Designing an antibody Fv against a (2Fe-2S) ferredoxin domain-containing protein

The target is a (2Fe-2S) ferredoxin domain-containing protein from Sphingomonadaceae.

Target sequence: MTTVRSDWSRTVLVCAKCSKKLGGGFGPRGKTSLAKALRKELGVKLGRKAPIGIVEVKCLKVCPRGAVTVVDSNDSRTWQIVRAGAPLETVIDALGLDRPDLNGSSQVQHDSAILEA

Starting Fv, numbered sequentially along each chain: VH: DVQLQESGPSLVKPSQTLSLTCSVTGDFTFNAARSWIRKFPGNRLEYMGYVTYDGSPDYNPSLKSRISITRDTSKNQYYLDLNSVTTEDTATYYCANRFLRYWGQGTLVTVSA VL: DIVLTQSPATLSVTPGNSVSLSCRASQSVGKALHWYQQKSHESPRLLIKYPGGQSSGIPSRFSGSGSGTDFTLSINSVETEDFGMYFCQQMYTDPPTFGGGTKLEIK

This is the structural model for those sequences.
Amino acid sequence: MTTVRSDWSRTVLVCAKCSKKLGGGFGPRGKTSLAKALRKELGVKLGRKAPIGIVEVKCLKVCPRGAVTVVDSNDSRTWQIVRAGAPLETVIDALGLDRPDLNGSSQVQHDSAILEA
Amino acid sequence: DVQLQESGPSLVKPSQTLSLTCSVTGDFTFNAARSWIRKFPGNRLEYMGYVTYDGSPDYNPSLKSRISITRDTSKNQYYLDLNSVTTEDTATYYCANRFLRYWGQGTLVTVSA
Amino acid sequence: DIVLTQSPATLSVTPGNSVSLSCRASQSVGKALHWYQQKSHESPRLLIKYPGGQSSGIPSRFSGSGSGTDFTLSINSVETEDFGMYFCQQMYTDPPTFGGGTKLEIK
């Protein structure tokens, strides 16, 4: 079995089907997918050399109206529902992406009140 | 365990460029964007701008003609350059993460002849 | 830019009493309003990120409320360690802006 190393300290899965249903839903014109908007705000690129992986998956089978389902590898038991147009700071704060990676420590869980646009 | 530390000269003459360095230590693998904020005498705070991990800056429009925020990823250092300073640029300068949860200790910079 | 007006400018309080600090925005910022504490010779410390939320490690006597243009930071049973400056800050639109601050001092 062959391996490839990455620098990802964690993975954020974003539902692609949710983003398509919204026609994007984020960014200054409302036409950017959540995954792209998050990568741009954090200044991270796709690929194994990024400090985190923010990737789209086809469908997570939780299809909220007017929102995007997000799963964080550091807290996969609690899925986030992100409404279209939510400020990206709110999303980043809810996912704890503005804090140190706490692998091997208690994860800081943020409240759900920040999911509204 | 994130620590941010500002460094640079404490005294700058008018018309010169104010140059500061923010050194970052700790386990900060995904939040590489850094902001600069200054606090004037009289307690007024001003957000100056930020730079992302990939080096893309975003500046307060009030400073856009004079400011440069850059980074050196290999040194985990972030830089503020403010051109053509006047005495009204005297302030305590802070670096912080993008959304201002973690702040450095601040460094006072006096602009005086 | 969104202007944040804090009142009162100075608030004198006896420890043990409760106080409320006001922050009013010149236009709606939704819930994107945050509160910072700054004591003498220290850096700002995040107290409340969004009304109804709290940052880890912040005493429960601090709470924030409001939405739109009117926001309140409440401190129940003020302790001597709470004296200092308090700033509100919006991050709804760029550039982020801060209020002028409220000084909390011993009566």

All structures and binding effects here are computed rather than measured, and they could be mistaken.

What happens to binding with heavy-chain F28I, T29V and F99Q? It is predicted to fall sharply, so the starting design remains our reference, the best so far. Heavy-chain F99 rests against target E41, E89 and I92, while the other two positions hardly engage. The variant cannot be placed reliably on the target. Losing the aromatic ring is a plausible cause, though the changes are not tested separately.

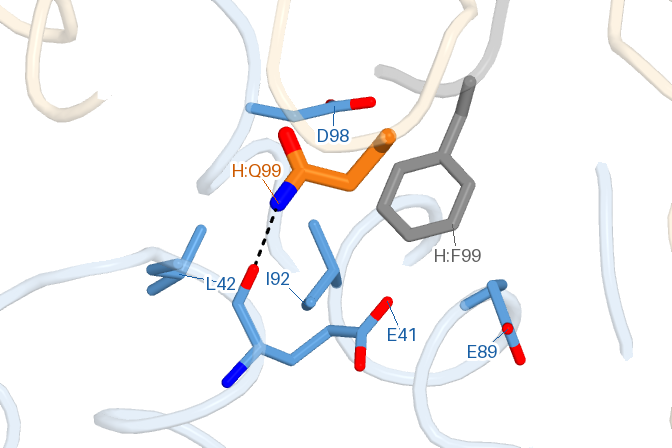
Heavy-chain F99Q, with the old side chain gray, the new one orange, and target E41, E89 and I92 among the residues in blue. Only one of the repeated predictions is pictured each time, with dashes for its possible hydrogen bonds; the text counts only contacts that most of the models share.

With heavy-chain F30D, N97K and Y102I, do we have a stronger binder than the reference, or a weaker one? A much weaker one is predicted, with no dependable bound structure. In the reference, heavy-chain F30 lies across target I52 and L97 through P100, and heavy-chain Y102 covers target R99 and P100. Aspartate probably suits this patch poorly, bringing negative charge beside hydrophobic side chains and target D98.

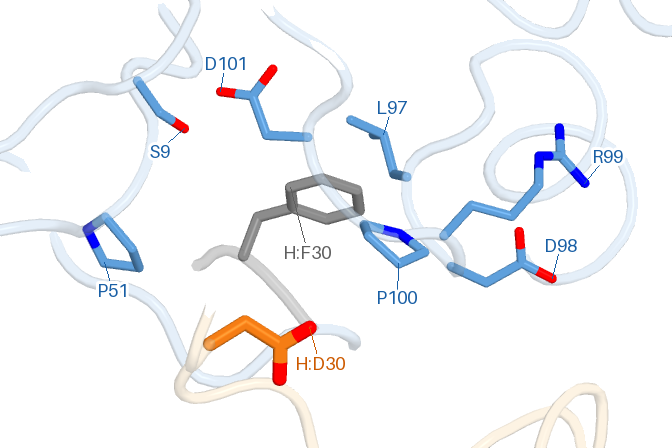
Heavy-chain F30D, laid onto the reference pose, near target L97, D98, R99 and P100.

If we swap in heavy-chain F30L and Y102H, does the binder hold on any differently? Yes, it is expected to lose much of its hold, and its placement is again uncertain. Leucine is still hydrophobic and histidine still a ring, which suggests that the target loop around R99 and P100 needs a broader nonpolar face from at least one of these positions.

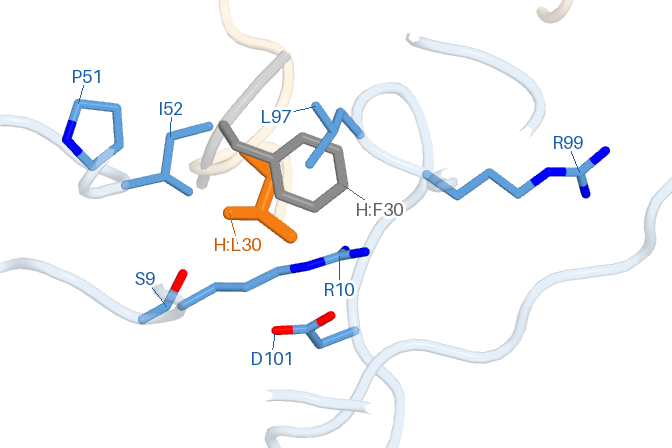
Heavy-chain F30L near target P51, I52, L97 and R99.

Are heavy-chain D58T and light-chain M91H expected to increase affinity? Yes, an increase is expected, and this design becomes the reference. Neither new residue keeps a lasting contact, and light-chain position 91 gives up its packing against target E89. Elsewhere, heavy-chain Y53 gains a backbone hydrogen bond with target L42, and salt bridges join heavy-chain R101 to target E89 and light-chain K49 to target D111. The benefit therefore appears indirect.

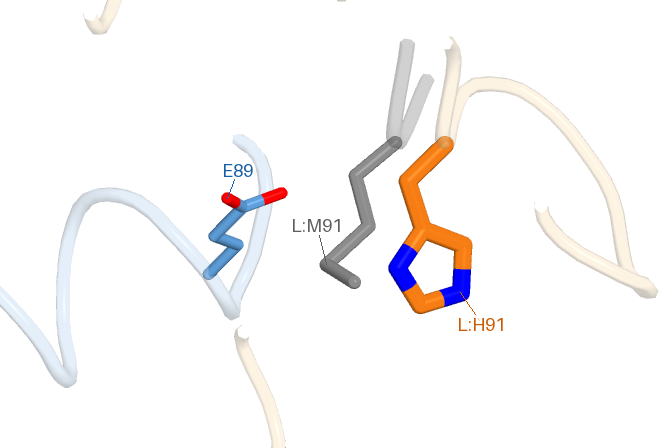
Light-chain M91H near target E89.

Is the design with heavy-chain T29I, T52I and F99Y worse at binding than the reference? Yes, far worse in the prediction. Beforehand, heavy-chain T29 meets target D101, heavy-chain T52 meets target L42 and G43, and heavy-chain F99 meets target E41 and E89. No trustworthy complex emerges afterward, so the contacts cannot tell us which change is responsible.

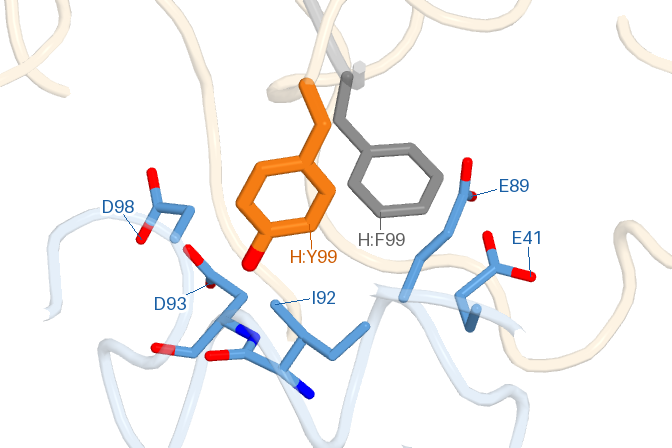
Heavy-chain F99Y near target E41, E89 and I92.

Are heavy-chain T29K and T52K, with light-chain A32L, favorable or unfavorable for binding? Favorable, as computed, and all three enter the reference. As the binder shifts, heavy-chain K52 keeps the threonine's contacts with target L42 and G43, adds target E41, and hydrogen-bonds to the backbone of target K40. Lysine's length and terminal amine seem well suited to reaching that backbone. Light-chain L32 reaches target P87, which alanine did not, while heavy-chain position 29 leaves target D101 and only grazes target P51. The credit cannot be divided among them.

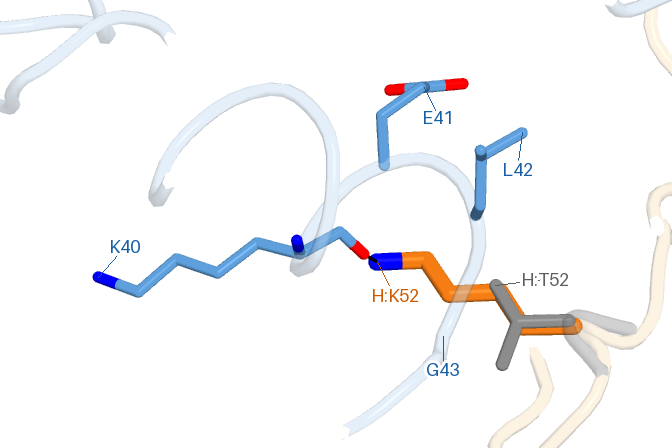
Heavy-chain T52K beside target K40, E41, L42 and G43.

What happens to binding with heavy-chain F28L, K52R and Y102T? It is predicted to go down. In a shifted pose, the arginine bonds to the backbone of target E41 instead of K40. The leucine and threonine give up nearly all the packing that the two rings supplied along target D98 to P100. New contacts with target D98 apparently do not compensate.

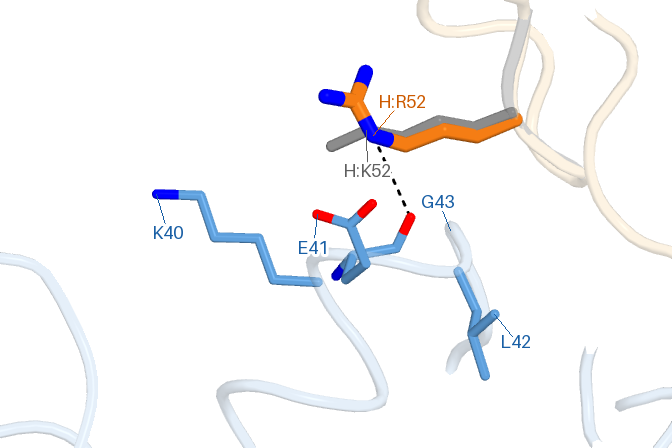
Heavy-chain K52R beside target K40, E41, L42 and G43.

Do heavy-chain F28L and light-chain K49N make a stronger binder or a weaker one? A weaker one, by prediction. The binder shifts, and the leucine again fails to replace the ring against target D98 to P100. Light-chain N49 hydrogen-bonds to target D93 but lacks the lysine's salt bridge to target E89. Removing positive charge from this acidic surface may contribute to the loss.

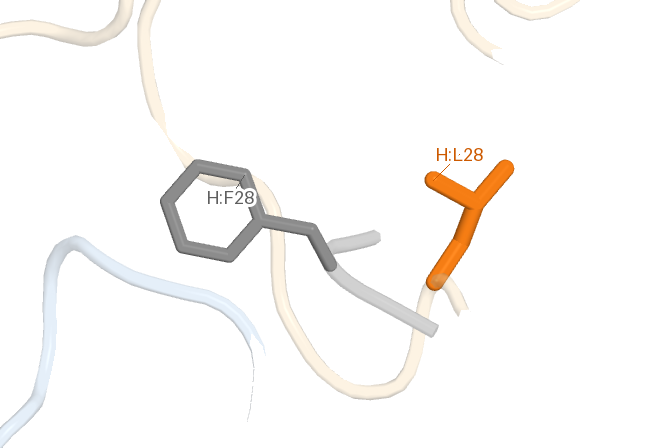
Heavy-chain F28L, with the old binder laid onto the new pose and no target residue close enough to draw.

If we bring in heavy-chain F30G, R34W and F99Y, does the grip change? Yes, the modelled grip loosens. Glycine has no side chain to replace heavy-chain F30 against target P51, I52 and L97, the likeliest cost. Heavy-chain position 34 makes no lasting contact either way. Heavy-chain Y99 preserves the packing against target E89 and I92 and adds a hydrogen bond to target E41.

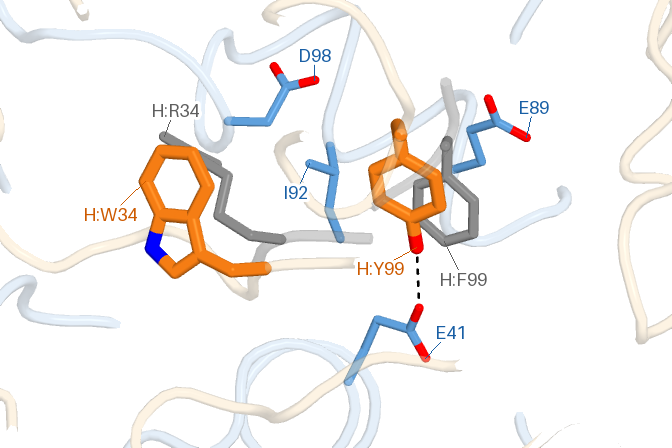
Heavy-chain F99Y and R34W with target E41, E89, I92 and D98.

Should we expect heavy-chain Y50W, Y53T and R98V to raise affinity? No, a large decrease is expected, with no convincing bound arrangement. In the reference, heavy-chain Y50 only brushes target E41, but heavy-chain R98 forms a salt bridge with it, and heavy-chain Y53 lies against target V44 and P51. Valine cannot supply that charge, and threonine probably cannot cover that hydrophobic surface.

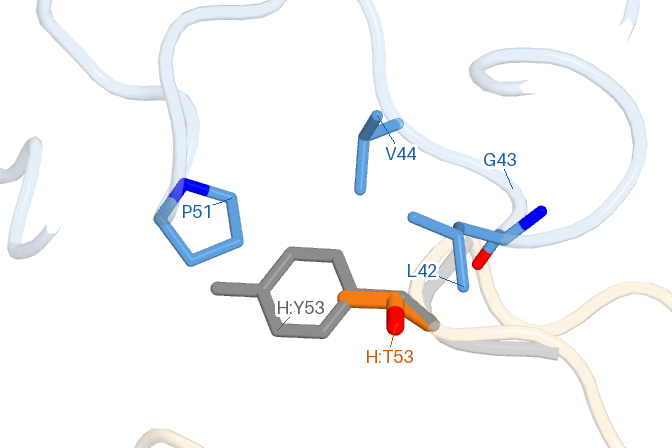
Heavy-chain Y53T, laid onto the reference pose, near target L42, G43, V44 and P51.

Does the design with heavy-chain N31D, Y50G and D54N bind worse than the reference? Yes, it is predicted to be much worse. Heavy-chain N31 touches target L97 and hydrogen-bonds to its backbone. Aspartate loses both interactions, perhaps because it lacks the amide donor and is repelled by target D98. Heavy-chain G50 loses only a faint contact with target E41. Heavy-chain N54 retains the backbone bond to target G43, but the neighboring bond from heavy-chain Y53 to target L42 disappears.

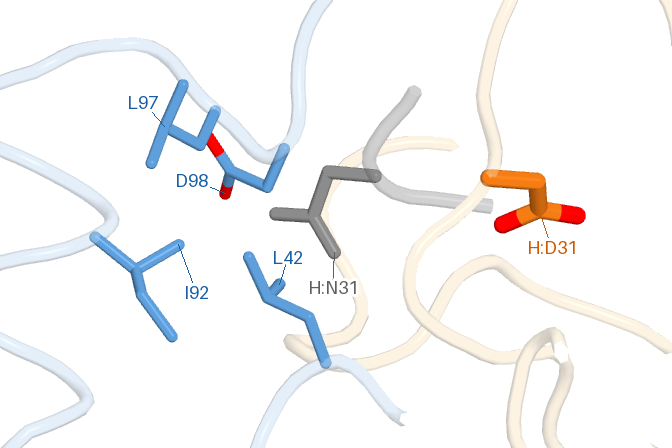
Heavy-chain N31D near target L42, I92, L97 and D98.

Would you call heavy-chain F30R, N31S and K52Y favorable or unfavorable? Strongly unfavorable for predicted binding. Heavy-chain R30 gains a salt bridge to target D101 but approaches the positive target R10, and heavy-chain S31 trades target L97 for D98. Heavy-chain Y52 bonds to target E41 in place of the K40 backbone, while heavy-chain Y53 lets go of target L42, V44 and P51. The new polar contacts seem a poor exchange for that fit.

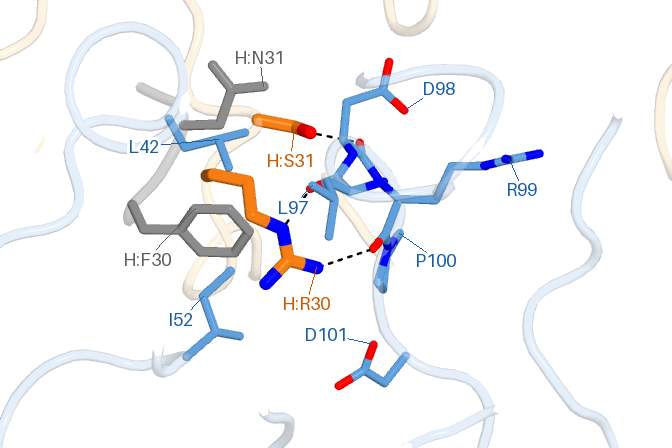
Heavy-chain F30R and N31S, with the old binder laid onto the new pose, near target I52, L97, D98 and D101.

Where does binding go with heavy-chain D27P, Y50K and F99E? Steeply down, according to the prediction. The binder shifts, with the proline newly touching target P100 and the lysine finding no steady partner. Heavy-chain E99 forms a salt bridge with target R99, but abandons the ring's packing against target E89 and I92 and sits near target D93 and D111. Repulsion and lost packing plausibly outweigh the bridge.

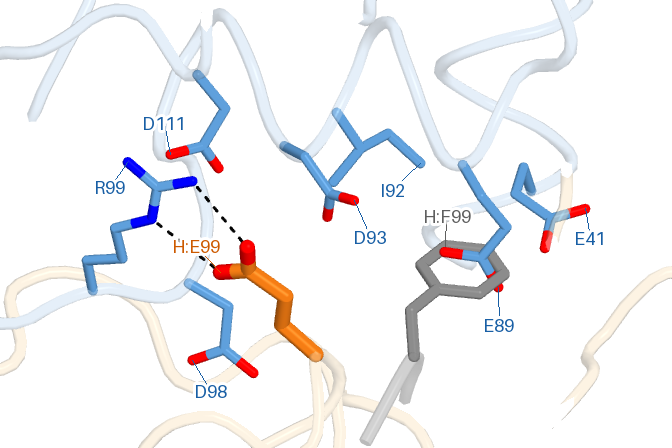
Heavy-chain F99E among target E89, I92, D93, R99 and D111.

With heavy-chain D27I and K52H swapped in, does the binder hold the target differently? Yes, its computed hold is far weaker. Heavy-chain position 27 has no stable contact before or after. The histidine only skims target K40 and E41, and the backbone bonds from heavy-chain Y53 and D54 to target L42 and G43 vanish. This suggests that the lysine helps keep its whole loop seated.

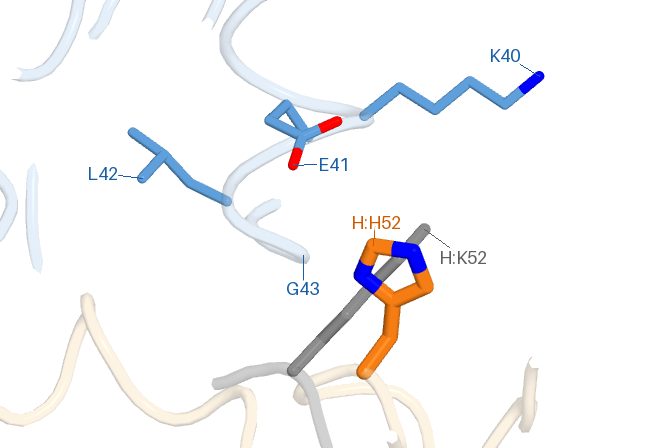
Heavy-chain K52H beside target K40, E41, L42 and G43.

Are heavy-chain A32L, A33V and F99Y expected to increase affinity? Yes, a gain is expected, and this design becomes the reference. Where the alanines made no lasting contact, heavy-chain L32 reaches target L42, P51 and I52, and heavy-chain V33 meets target L42. Heavy-chain Y99 again keeps the ring's packing and bonds to target E41. Filling the hydrophobic patch probably helps. The tyrosine also appears in two designs that fared worse, so its own share is unknown.

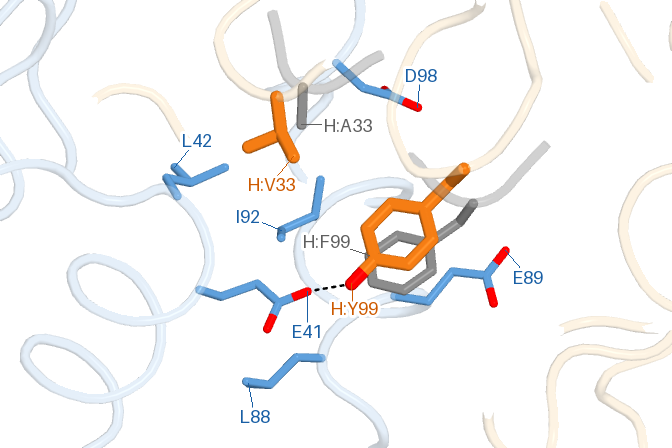
Heavy-chain F99Y and A33V near target E41, L42, E89 and I92.

Is the design with heavy-chain D27N, N97R and Y99A a poorer binder than the reference? Yes, far poorer as modelled, and it has no reliable placement. Heavy-chain D27 and N97 make only glancing contact with target D101 and D98, respectively. Alanine removes both the ring against target E89 and I92 and the hydroxyl bonded to target E41, a likely cost, though the bulky arginine could also interfere.

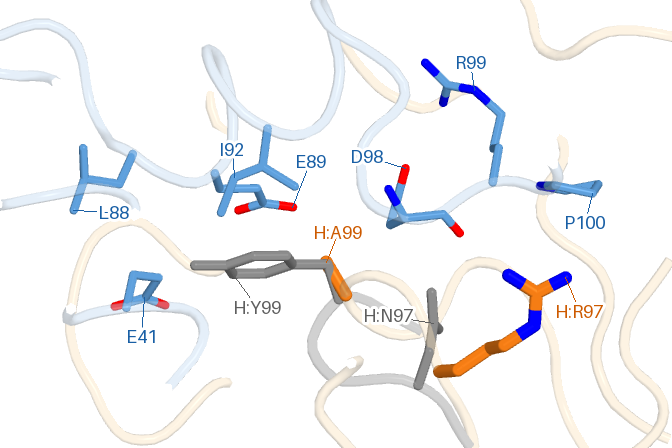
Heavy-chain Y99A and N97R, laid onto the reference pose, near target E41, E89, I92 and D98.

Do heavy-chain D54Y and R101H, with light-chain K49Y, favor binding or oppose it? They are predicted to oppose it strongly, leaving the bound structure uncertain. In the reference, heavy-chain D54 pairs with the backbone of target G43, heavy-chain R101 forms salt bridges with target D93 and D98, and light-chain K49 does so with target E89. Stripping positive partners from these acids is a reasonable explanation.

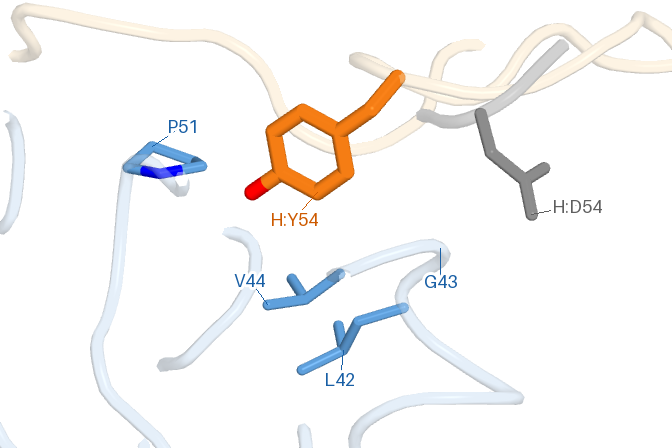
Heavy-chain D54Y near target L42, G43, V44 and P51.

The best design overall carries heavy-chain T29K, A32L, A33V, T52K, D58T and F99Y, with light-chain A32L and M91H. It is predicted to bind far better than the start, and its interface is modelled with confidence.

Final sequence: VH: DVQLQESGPSLVKPSQTLSLTCSVTGDFKFNLVRSWIRKFPGNRLEYMGYVKYDGSPTYNPSLKSRISITRDTSKNQYYLDLNSVTTEDTATYYCANRYLRYWGQGTLVTVSA VL: DIVLTQSPATLSVTPGNSVSLSCRASQSVGKLLHWYQQKSHESPRLLIKYPGGQSSGIPSRFSGSGSGTDFTLSINSVETEDFGMYFCQQHYTDPPTFGGGTKLEIK

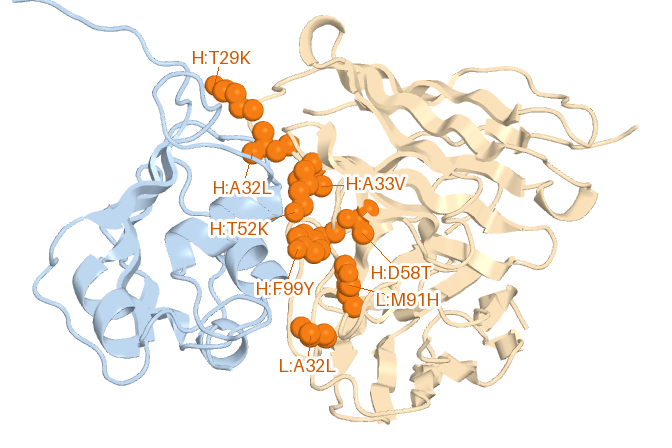
The whole final complex, with the target pale blue, the binder pale orange, and side chains that differ from the start as orange spheres.

So what does this target want from a binder? Since every design combines changes, the preferences at single positions are inferences. The predictions favor hydrophobic cover for target L42, V44, P51 and I52, supplied by heavy-chain L32, V33 and Y53. Alongside, they favor lysine at heavy-chain position 52 to reach the target K40 backbone, with heavy-chain Y53 and D54 pairing backbone to backbone with target L42 and G43.

They also favor aromatic rings at heavy-chain positions 30 and 102 against the target loop around R99 and P100, and at heavy-chain position 99 against target E89 and I92, where tyrosine can also bond to target E41. The target's acids call for positive partners: heavy-chain R98 for target E41, heavy-chain R101 for target D93 and D98, and light-chain K49 for target E89. Light-chain L32, H34 and Y50 complete the contact around target P87, E89 and T90.

The predictions disfavor designs that shrink those rings, remove those positive charges, place acids at heavy-chain positions 30, 31 or 99, or replace heavy-chain K52 with arginine, histidine or tyrosine. A new hydrogen bond or salt bridge seldom appears to repay the loss of a well-seated aromatic ring.